Student: The target is glutaredoxin: MNSQWKSKIEEDVKNNEIMVYMRGSPQAPRCGFSAKVIRTLNELGRPFKSDDMDSDPELWSTLKEMNNWPTSPQIFIKGEFIGGCDIFVEMFQSGELHEKLGLQK

The starting minibinder is: MKLKTQAEINEAYDEIQRQYDRAMDAGDAASYQELLRYIRSVIARLEKDSQQWKNLRVLARIVERYIERLLQ

Tutor: All structures and binding changes here are predicted, not measured.

Student: In the binder, Tyr13 rests against the target's Lys64, Asn68 and Pro70, Tyr20 meets its Phe33 and Thr71, and Tyr32 grazes that phenylalanine. Could Y13L/Y20F/Y32W boost predicted affinity?

Tutor: No, predicted binding falls sharply. No reliable bound arrangement emerges, and no single mutation can be blamed. The starting design remains the parent, the best so far, on which we build.

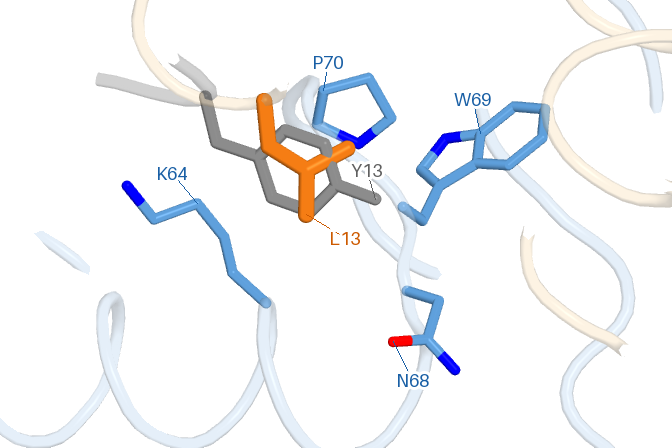
Y13L is shown with the old side chain gray, the new one orange, and target Lys64, Asn68, Trp69 and Pro70 blue. These views use one predicted model apiece and draw its polar contacts as dashes; some don't hold up in repeat predictions, and the text doesn't count them.

Student: Binder Asn10 and Gln51 only brush target Lys64 and Asn68, respectively. What happens with N10D/Q51N?

Tutor: Predicted binding gets much weaker, and the binder's placement becomes uncertain. Such faint original contacts don't explain the loss.

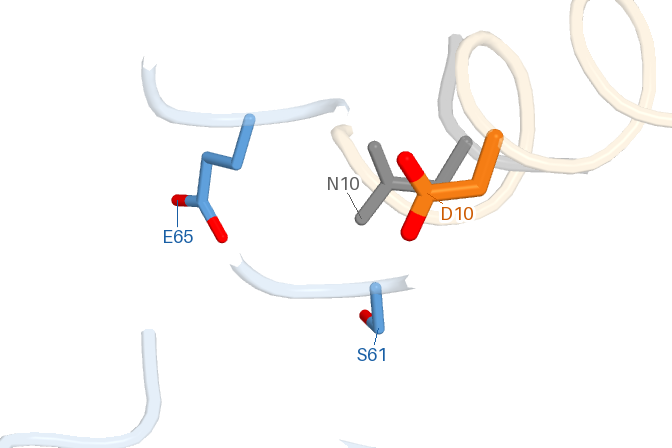
N10D is shown near target Ser61 and Glu65.

Student: What is the impact of Y13S alone, removing the binder's ring from target Lys64, Asn68 and Pro70?

Tutor: Computed binding strength is essentially unaffected, so the parent stays. Serine keeps only the Pro70 contact, suggesting that the ring's other contacts add little here.

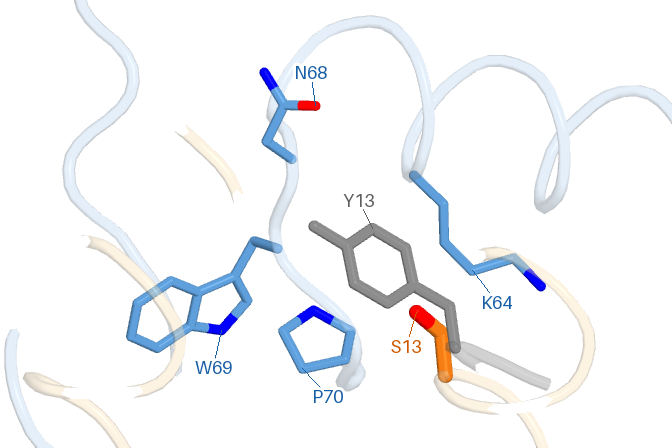
Y13S is shown with target Lys64, Asn68, Trp69 and Pro70.

Student: Binder Asp14 forms a salt bridge with target Lys64. Binder Leu59 lies against target Trp69 and Pro70, while binder Tyr66 touches target Phe33 and hydrogen-bonds to Asp86. True or false: D14E/L59M/Y66L is predicted to bind less tightly than the parent.

Tutor: True, it is expected to bind less tightly, with no dependable picture of the complex. Altered packing, a longer acid or the missing hydroxyl could each contribute.

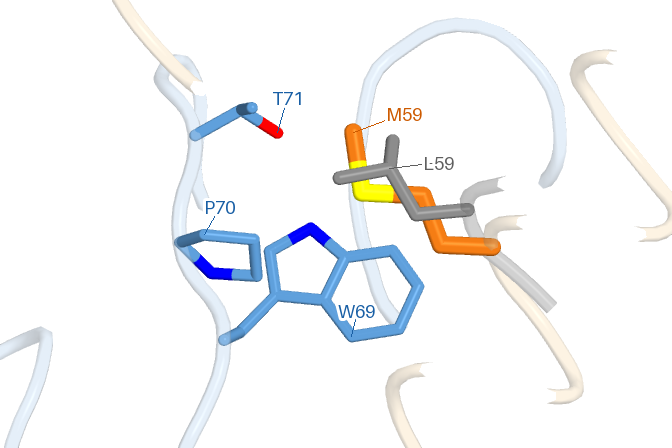
L59M is shown beside target Trp69, Pro70 and Thr71.

Student: On the binder's first helix, Gln6 touches target Glu65, Tyr13 meets target Lys64, Asn68 and Pro70, and Gln17 hydrogen-bonds to the backbone of target Ser72. Could Q6K/Y13H/Q17D improve predicted binding?

Tutor: No, it likely reduces binding. Binder Asp17 keeps the backbone bond and pairs with target Arg23, but binder Lys6 has no lasting partner and His13 loses target Lys64. Those losses may outweigh the new salt bridge.

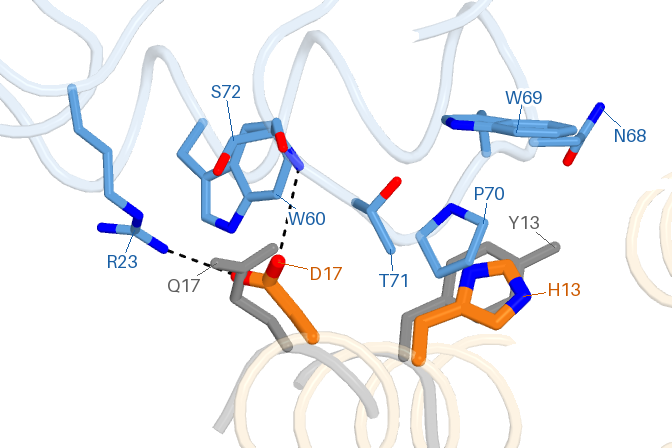
Q17D and Y13H are shown with target residues including Arg23, Asn68, Pro70 and Ser72.

Student: Binder Asp14 pairs with target Lys64, Tyr20 sits against target Phe33 and Thr71, and Gln52 touches target Asn68. What happens if we go with D14W/Y20F/Q52P?

Tutor: Predicted binding improves greatly, and this becomes the parent. The tryptophan covers target Trp60, Ser61 and Lys64, while the phenylalanine and proline keep their predecessors' partners. Binder Asn10, Tyr13 and Gln17 gain hydrogen bonds to target Glu65, Asn68 and Lys64, respectively, though Gln17 loses target Ser72 and binder Met24 loses target Gly32. The first helix may seat better, but no mutation can take individual credit.

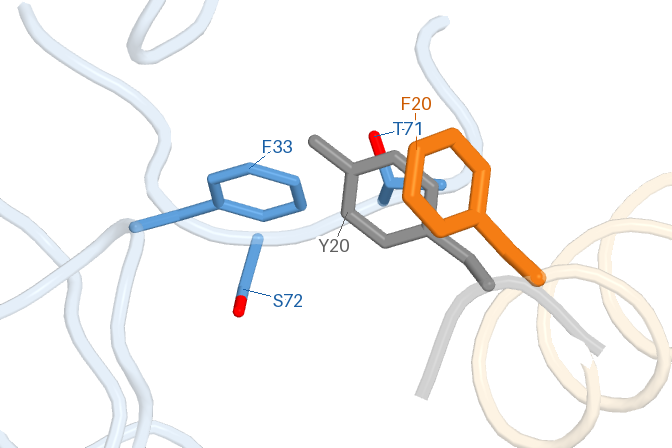
Y20F is shown with target Phe33, Thr71 and Ser72.

Student: Binder Trp14 now covers that patch, Asp21 forms a salt bridge with target Arg23, and Val58 touches target Trp69. Identify the impact of W14M/D21Y/V58Y.

Tutor: Computed binding strength decreases steeply, leaving no trustworthy contacts to inspect. Losing the charge pair or crowding the interface with tyrosines could be responsible.

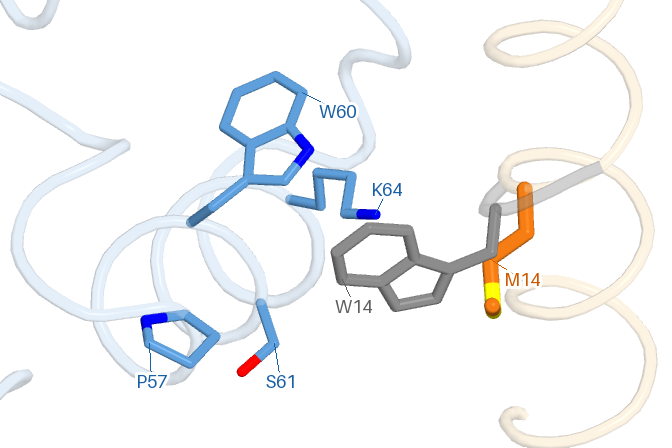
W14M is shown with target Pro57, Trp60, Ser61 and Lys64.

Student: Arg65, on the binder's third helix, forms a salt bridge with target Glu90. True or false: R65W loosens predicted binding relative to the parent.

Tutor: True, and by a wide margin; the modelled binder has no clear placement. Tryptophan is bulky and neutral, so this site probably favors arginine's positive charge and flexible reach.

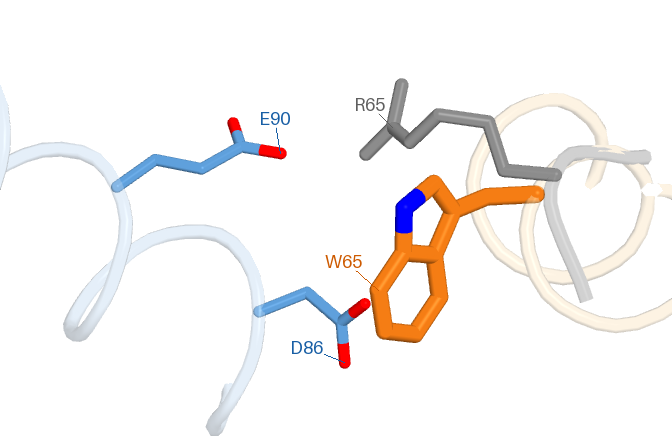
R65W is overlaid on the parent's pose beside target Asp86 and Glu90.

Student: Binder Leu56 nestles against target Pro70. Could L56F boost predicted affinity?

Tutor: No, it is expected to reduce binding severely, and the complex is unresolved. Aromatic rings can stack well on proline, but this spot may lack room for one.

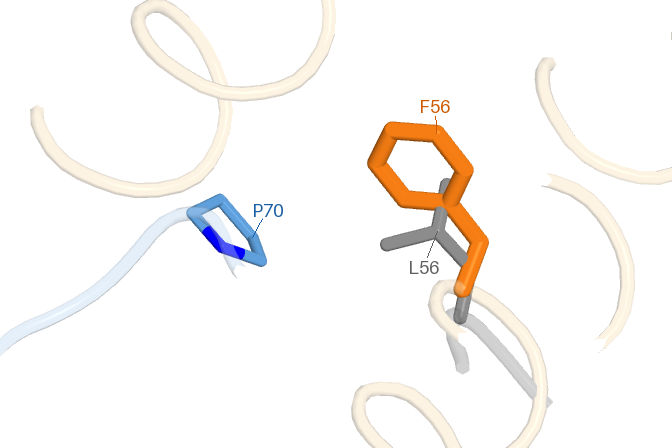
L56F is overlaid on the parent's pose beside target Pro70.

Student: Binder Asn10 hydrogen-bonds to target Glu65, and Val58 leans on target Trp69. What happens with N10H/V58L?

Tutor: Predicted binding gets far weaker, without a convincing docked structure. Both replacements are larger, so either might disturb a close fit.

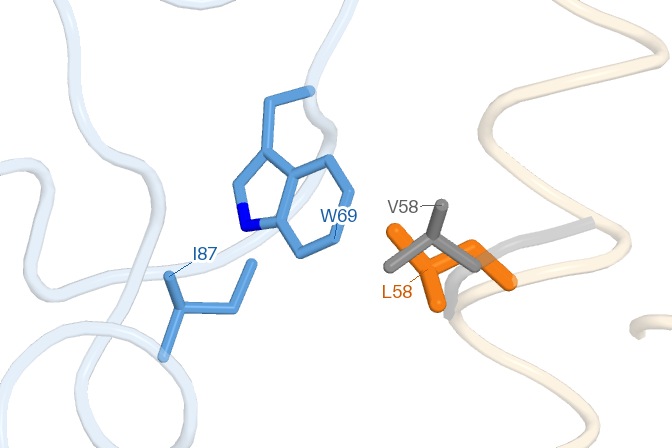
V58L is shown with target Trp69 and Ile87.

Student: Binder Trp14 lies over target Trp60, Ser61 and Lys64, and Met24 touches target Phe33. What is the impact of W14D/M24A?

Tutor: Computed binding strength increases, making this the parent. Aspartate restores the salt bridge with Lys64, and alanine still reaches Phe33. The binder's tryptophan thus seems dispensable, although either mutation could supply the gain.

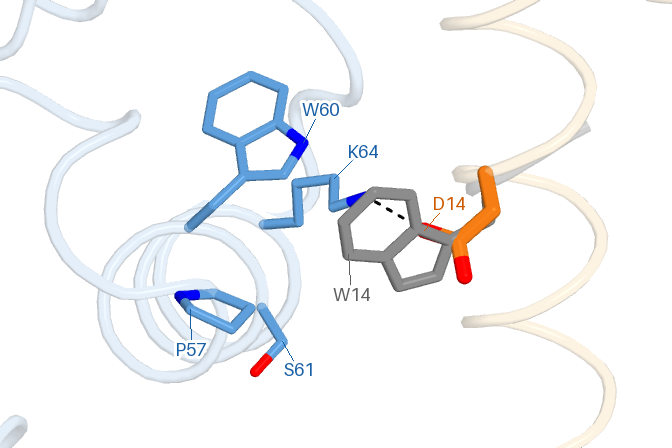
W14D is shown with target Pro57, Trp60, Ser61 and Lys64.

Student: Binder Asn10 bonds to target Glu65, and Ala24 meets target Phe33. Binder Asn55 touches target Trp69 and hydrogen-bonds to the target backbone at Asn67 and Asn68. True or false: N10D/A24G/N55D is predicted to bind less tightly than the parent.

Tutor: True, far less tightly, and its modelled position is unreliable. Aspartate lacks asparagine's hydrogen-bond donor and might repel Glu65, while glycine can destabilize a helix. Any of these could matter.

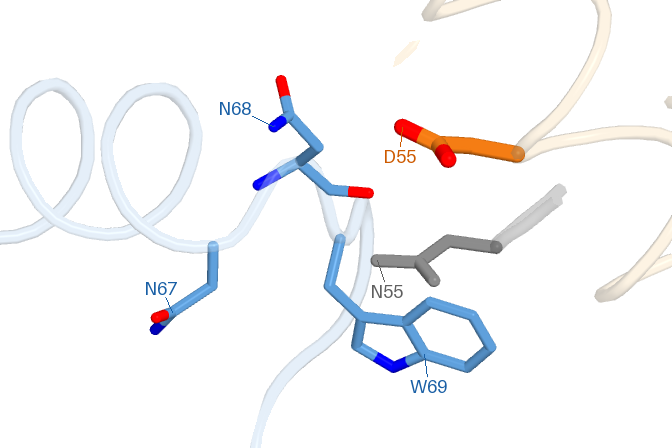
N55D is shown with target Asn67, Asn68 and Trp69.

Student: Binder Ile62 sits among target Trp69, Asp86 and Ile87. Could I62R strengthen predicted binding?

Tutor: No, predicted binding drops heavily, with no well-defined complex. Despite the nearby acid, the tryptophan and isoleucine probably call for a compact, nonpolar partner.

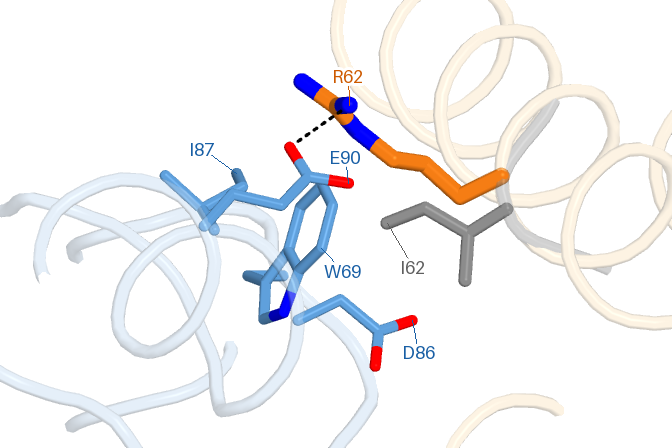
I62R is shown with target Trp69, Asp86, Ile87 and Glu90.

Student: Binder Asp14 and Asp21 pair with target Lys64 and Arg23, respectively. What happens with D14S/D21Q?

Tutor: Computed binding gets much weaker, and no credible arrangement appears. Neutralizing both acids removes two salt bridges, a plausible cause, though their separate worth is unknown.

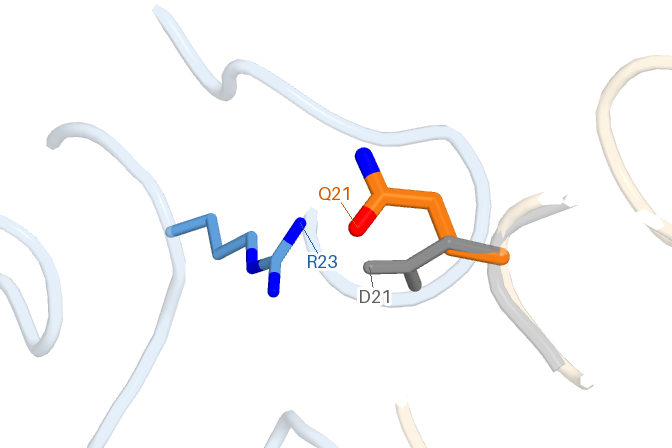
D21Q is overlaid on the parent's pose beside target Arg23.

Student: Binder Tyr66 contacts target Phe33 and Asp86, hydrogen-bonding to the latter. Identify the impact of Y66R.

Tutor: Predicted binding strength is about the same, so the parent is kept. Arginine still lies against Phe33 and forms a salt bridge with Asp86, apparently filling both of tyrosine's roles.

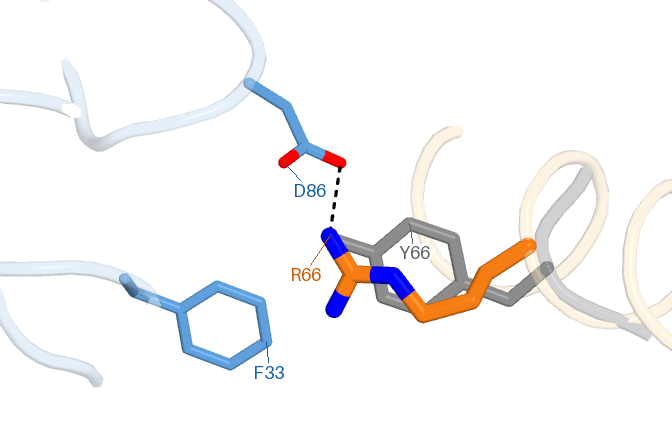
Y66R is shown with target Phe33 and Asp86.

Student: Binder Asp21 pairs with target Arg23, and Ile62 contacts target Trp69, Asp86 and Ile87. True or false: D21P/I62V has weaker predicted binding than the parent.

Tutor: True, it is predicted to be far weaker. Proline makes no persistent contact, and valine retains only Asp86. Binder Leu59 gains target Thr71, but Gln17 loses its bond to target Lys64 and Tyr66 leaves target Phe33. The missing salt bridge, thinner packing or proline distorting the first helix could each contribute.

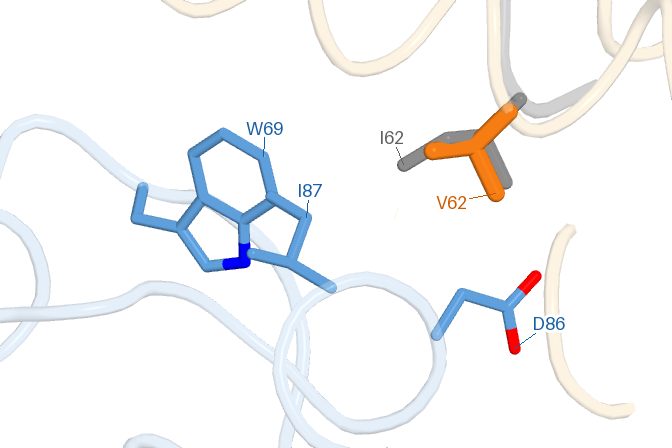
I62V is shown with target Trp69, Asp86 and Ile87.

Student: Could I62N alone, at that same site among target Trp69, Asp86 and Ile87, boost predicted affinity?

Tutor: No, a large loss is predicted, and the binder cannot be placed with certainty. Like arginine, asparagine is polar, which supports a need for hydrophobic packing here.

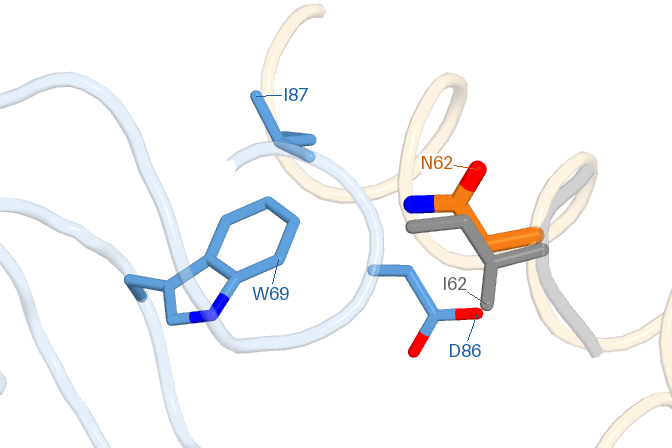
I62N is overlaid on the parent's pose with target Trp69, Asp86 and Ile87.

Student: Binder Ala24 rests against target Phe33. What happens with A24T?

Tutor: Very little; computed binding is roughly unchanged, and the parent stays. Threonine only skims Phe33, suggesting that this contact matters little.

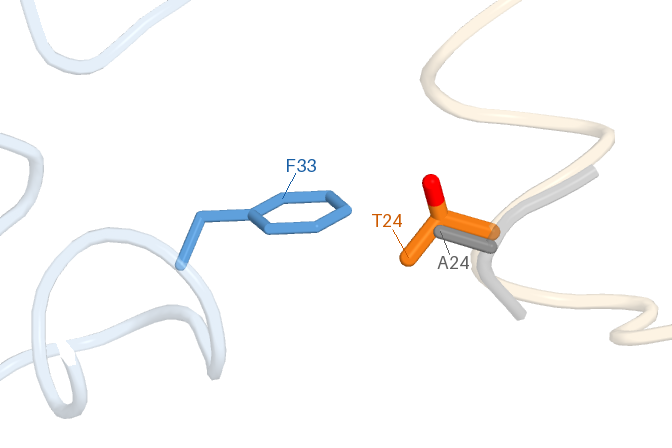
A24T is shown beside target Phe33.

Student: In the parent, binder Gln17 lies against target Trp60 and hydrogen-bonds to it and Lys64. What is the impact of Q17S?

Tutor: Predicted binding strength increases, and the mutation is kept. Serine retains the Trp60 hydrogen bond and trades Lys64 for the backbone of target Pro70. Binder Asn10 now also presses against target Glu65 and Leu59 reaches target Thr71, while Ala24 leaves target Phe33. The shorter side chain may allow a snugger fit against the target's loop.

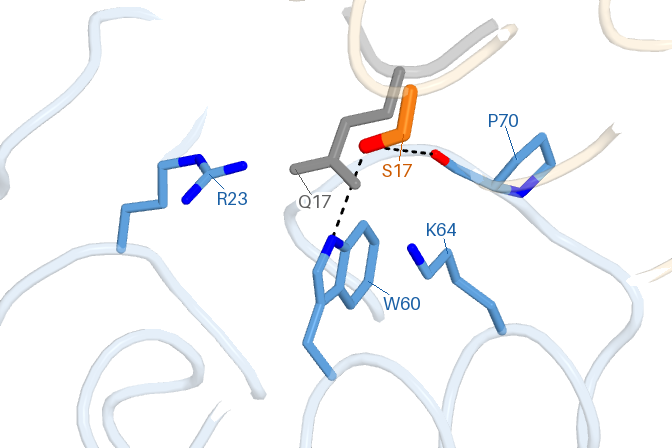
Q17S is shown with target Arg23, Trp60, Lys64 and Pro70.

Student: Which design ranks best overall?

Tutor: The one carrying Q17S/Y20F/M24A/Q52P, predicted to bind far better than the start: MKLKTQAEINEAYDEISRQFDRAADAGDAASYQELLRYIRSVIARLEKDSQPWKNLRVLARIVERYIERLLQ

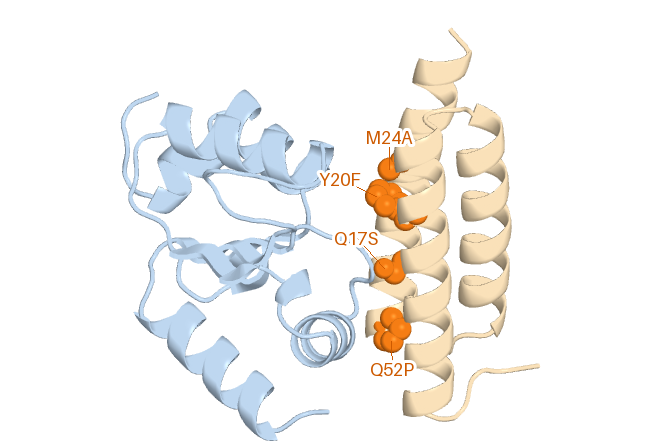
The final complex shows the target in pale blue and the binder in pale orange, with side chains that differ from the start as orange spheres.

Student: What does this target want from a binder?

Tutor: The predictions favor nonpolar side chains fitted around the target's loop residues Trp69 and Pro70, supplied by binder Ile16, Leu56, Val58, Leu59 and Ile62. Binder Phe20 adds a ring against target Phe33 and Thr71. Single mutations make the clearest case for Leu56 and Ile62.

Around that core, they favor complementary charges: binder Arg65 facing target Glu90, and binder Asp14 and Asp21 facing target Lys64 and Arg23. Neutral polar residues supply hydrogen bonds, with binder Ser17 and Asn55 reaching the target's loop backbone and Asn10 reaching target Glu65. The evidence for the acids and asparagines comes only from combined mutations.

There is some latitude: in the parents tested, the binder tolerates serine at 13, threonine at 24 and arginine at 66. The predictions argue against an aromatic ring at 56, polar side chains at 62, tryptophan at 65, and neutralizing both acids together.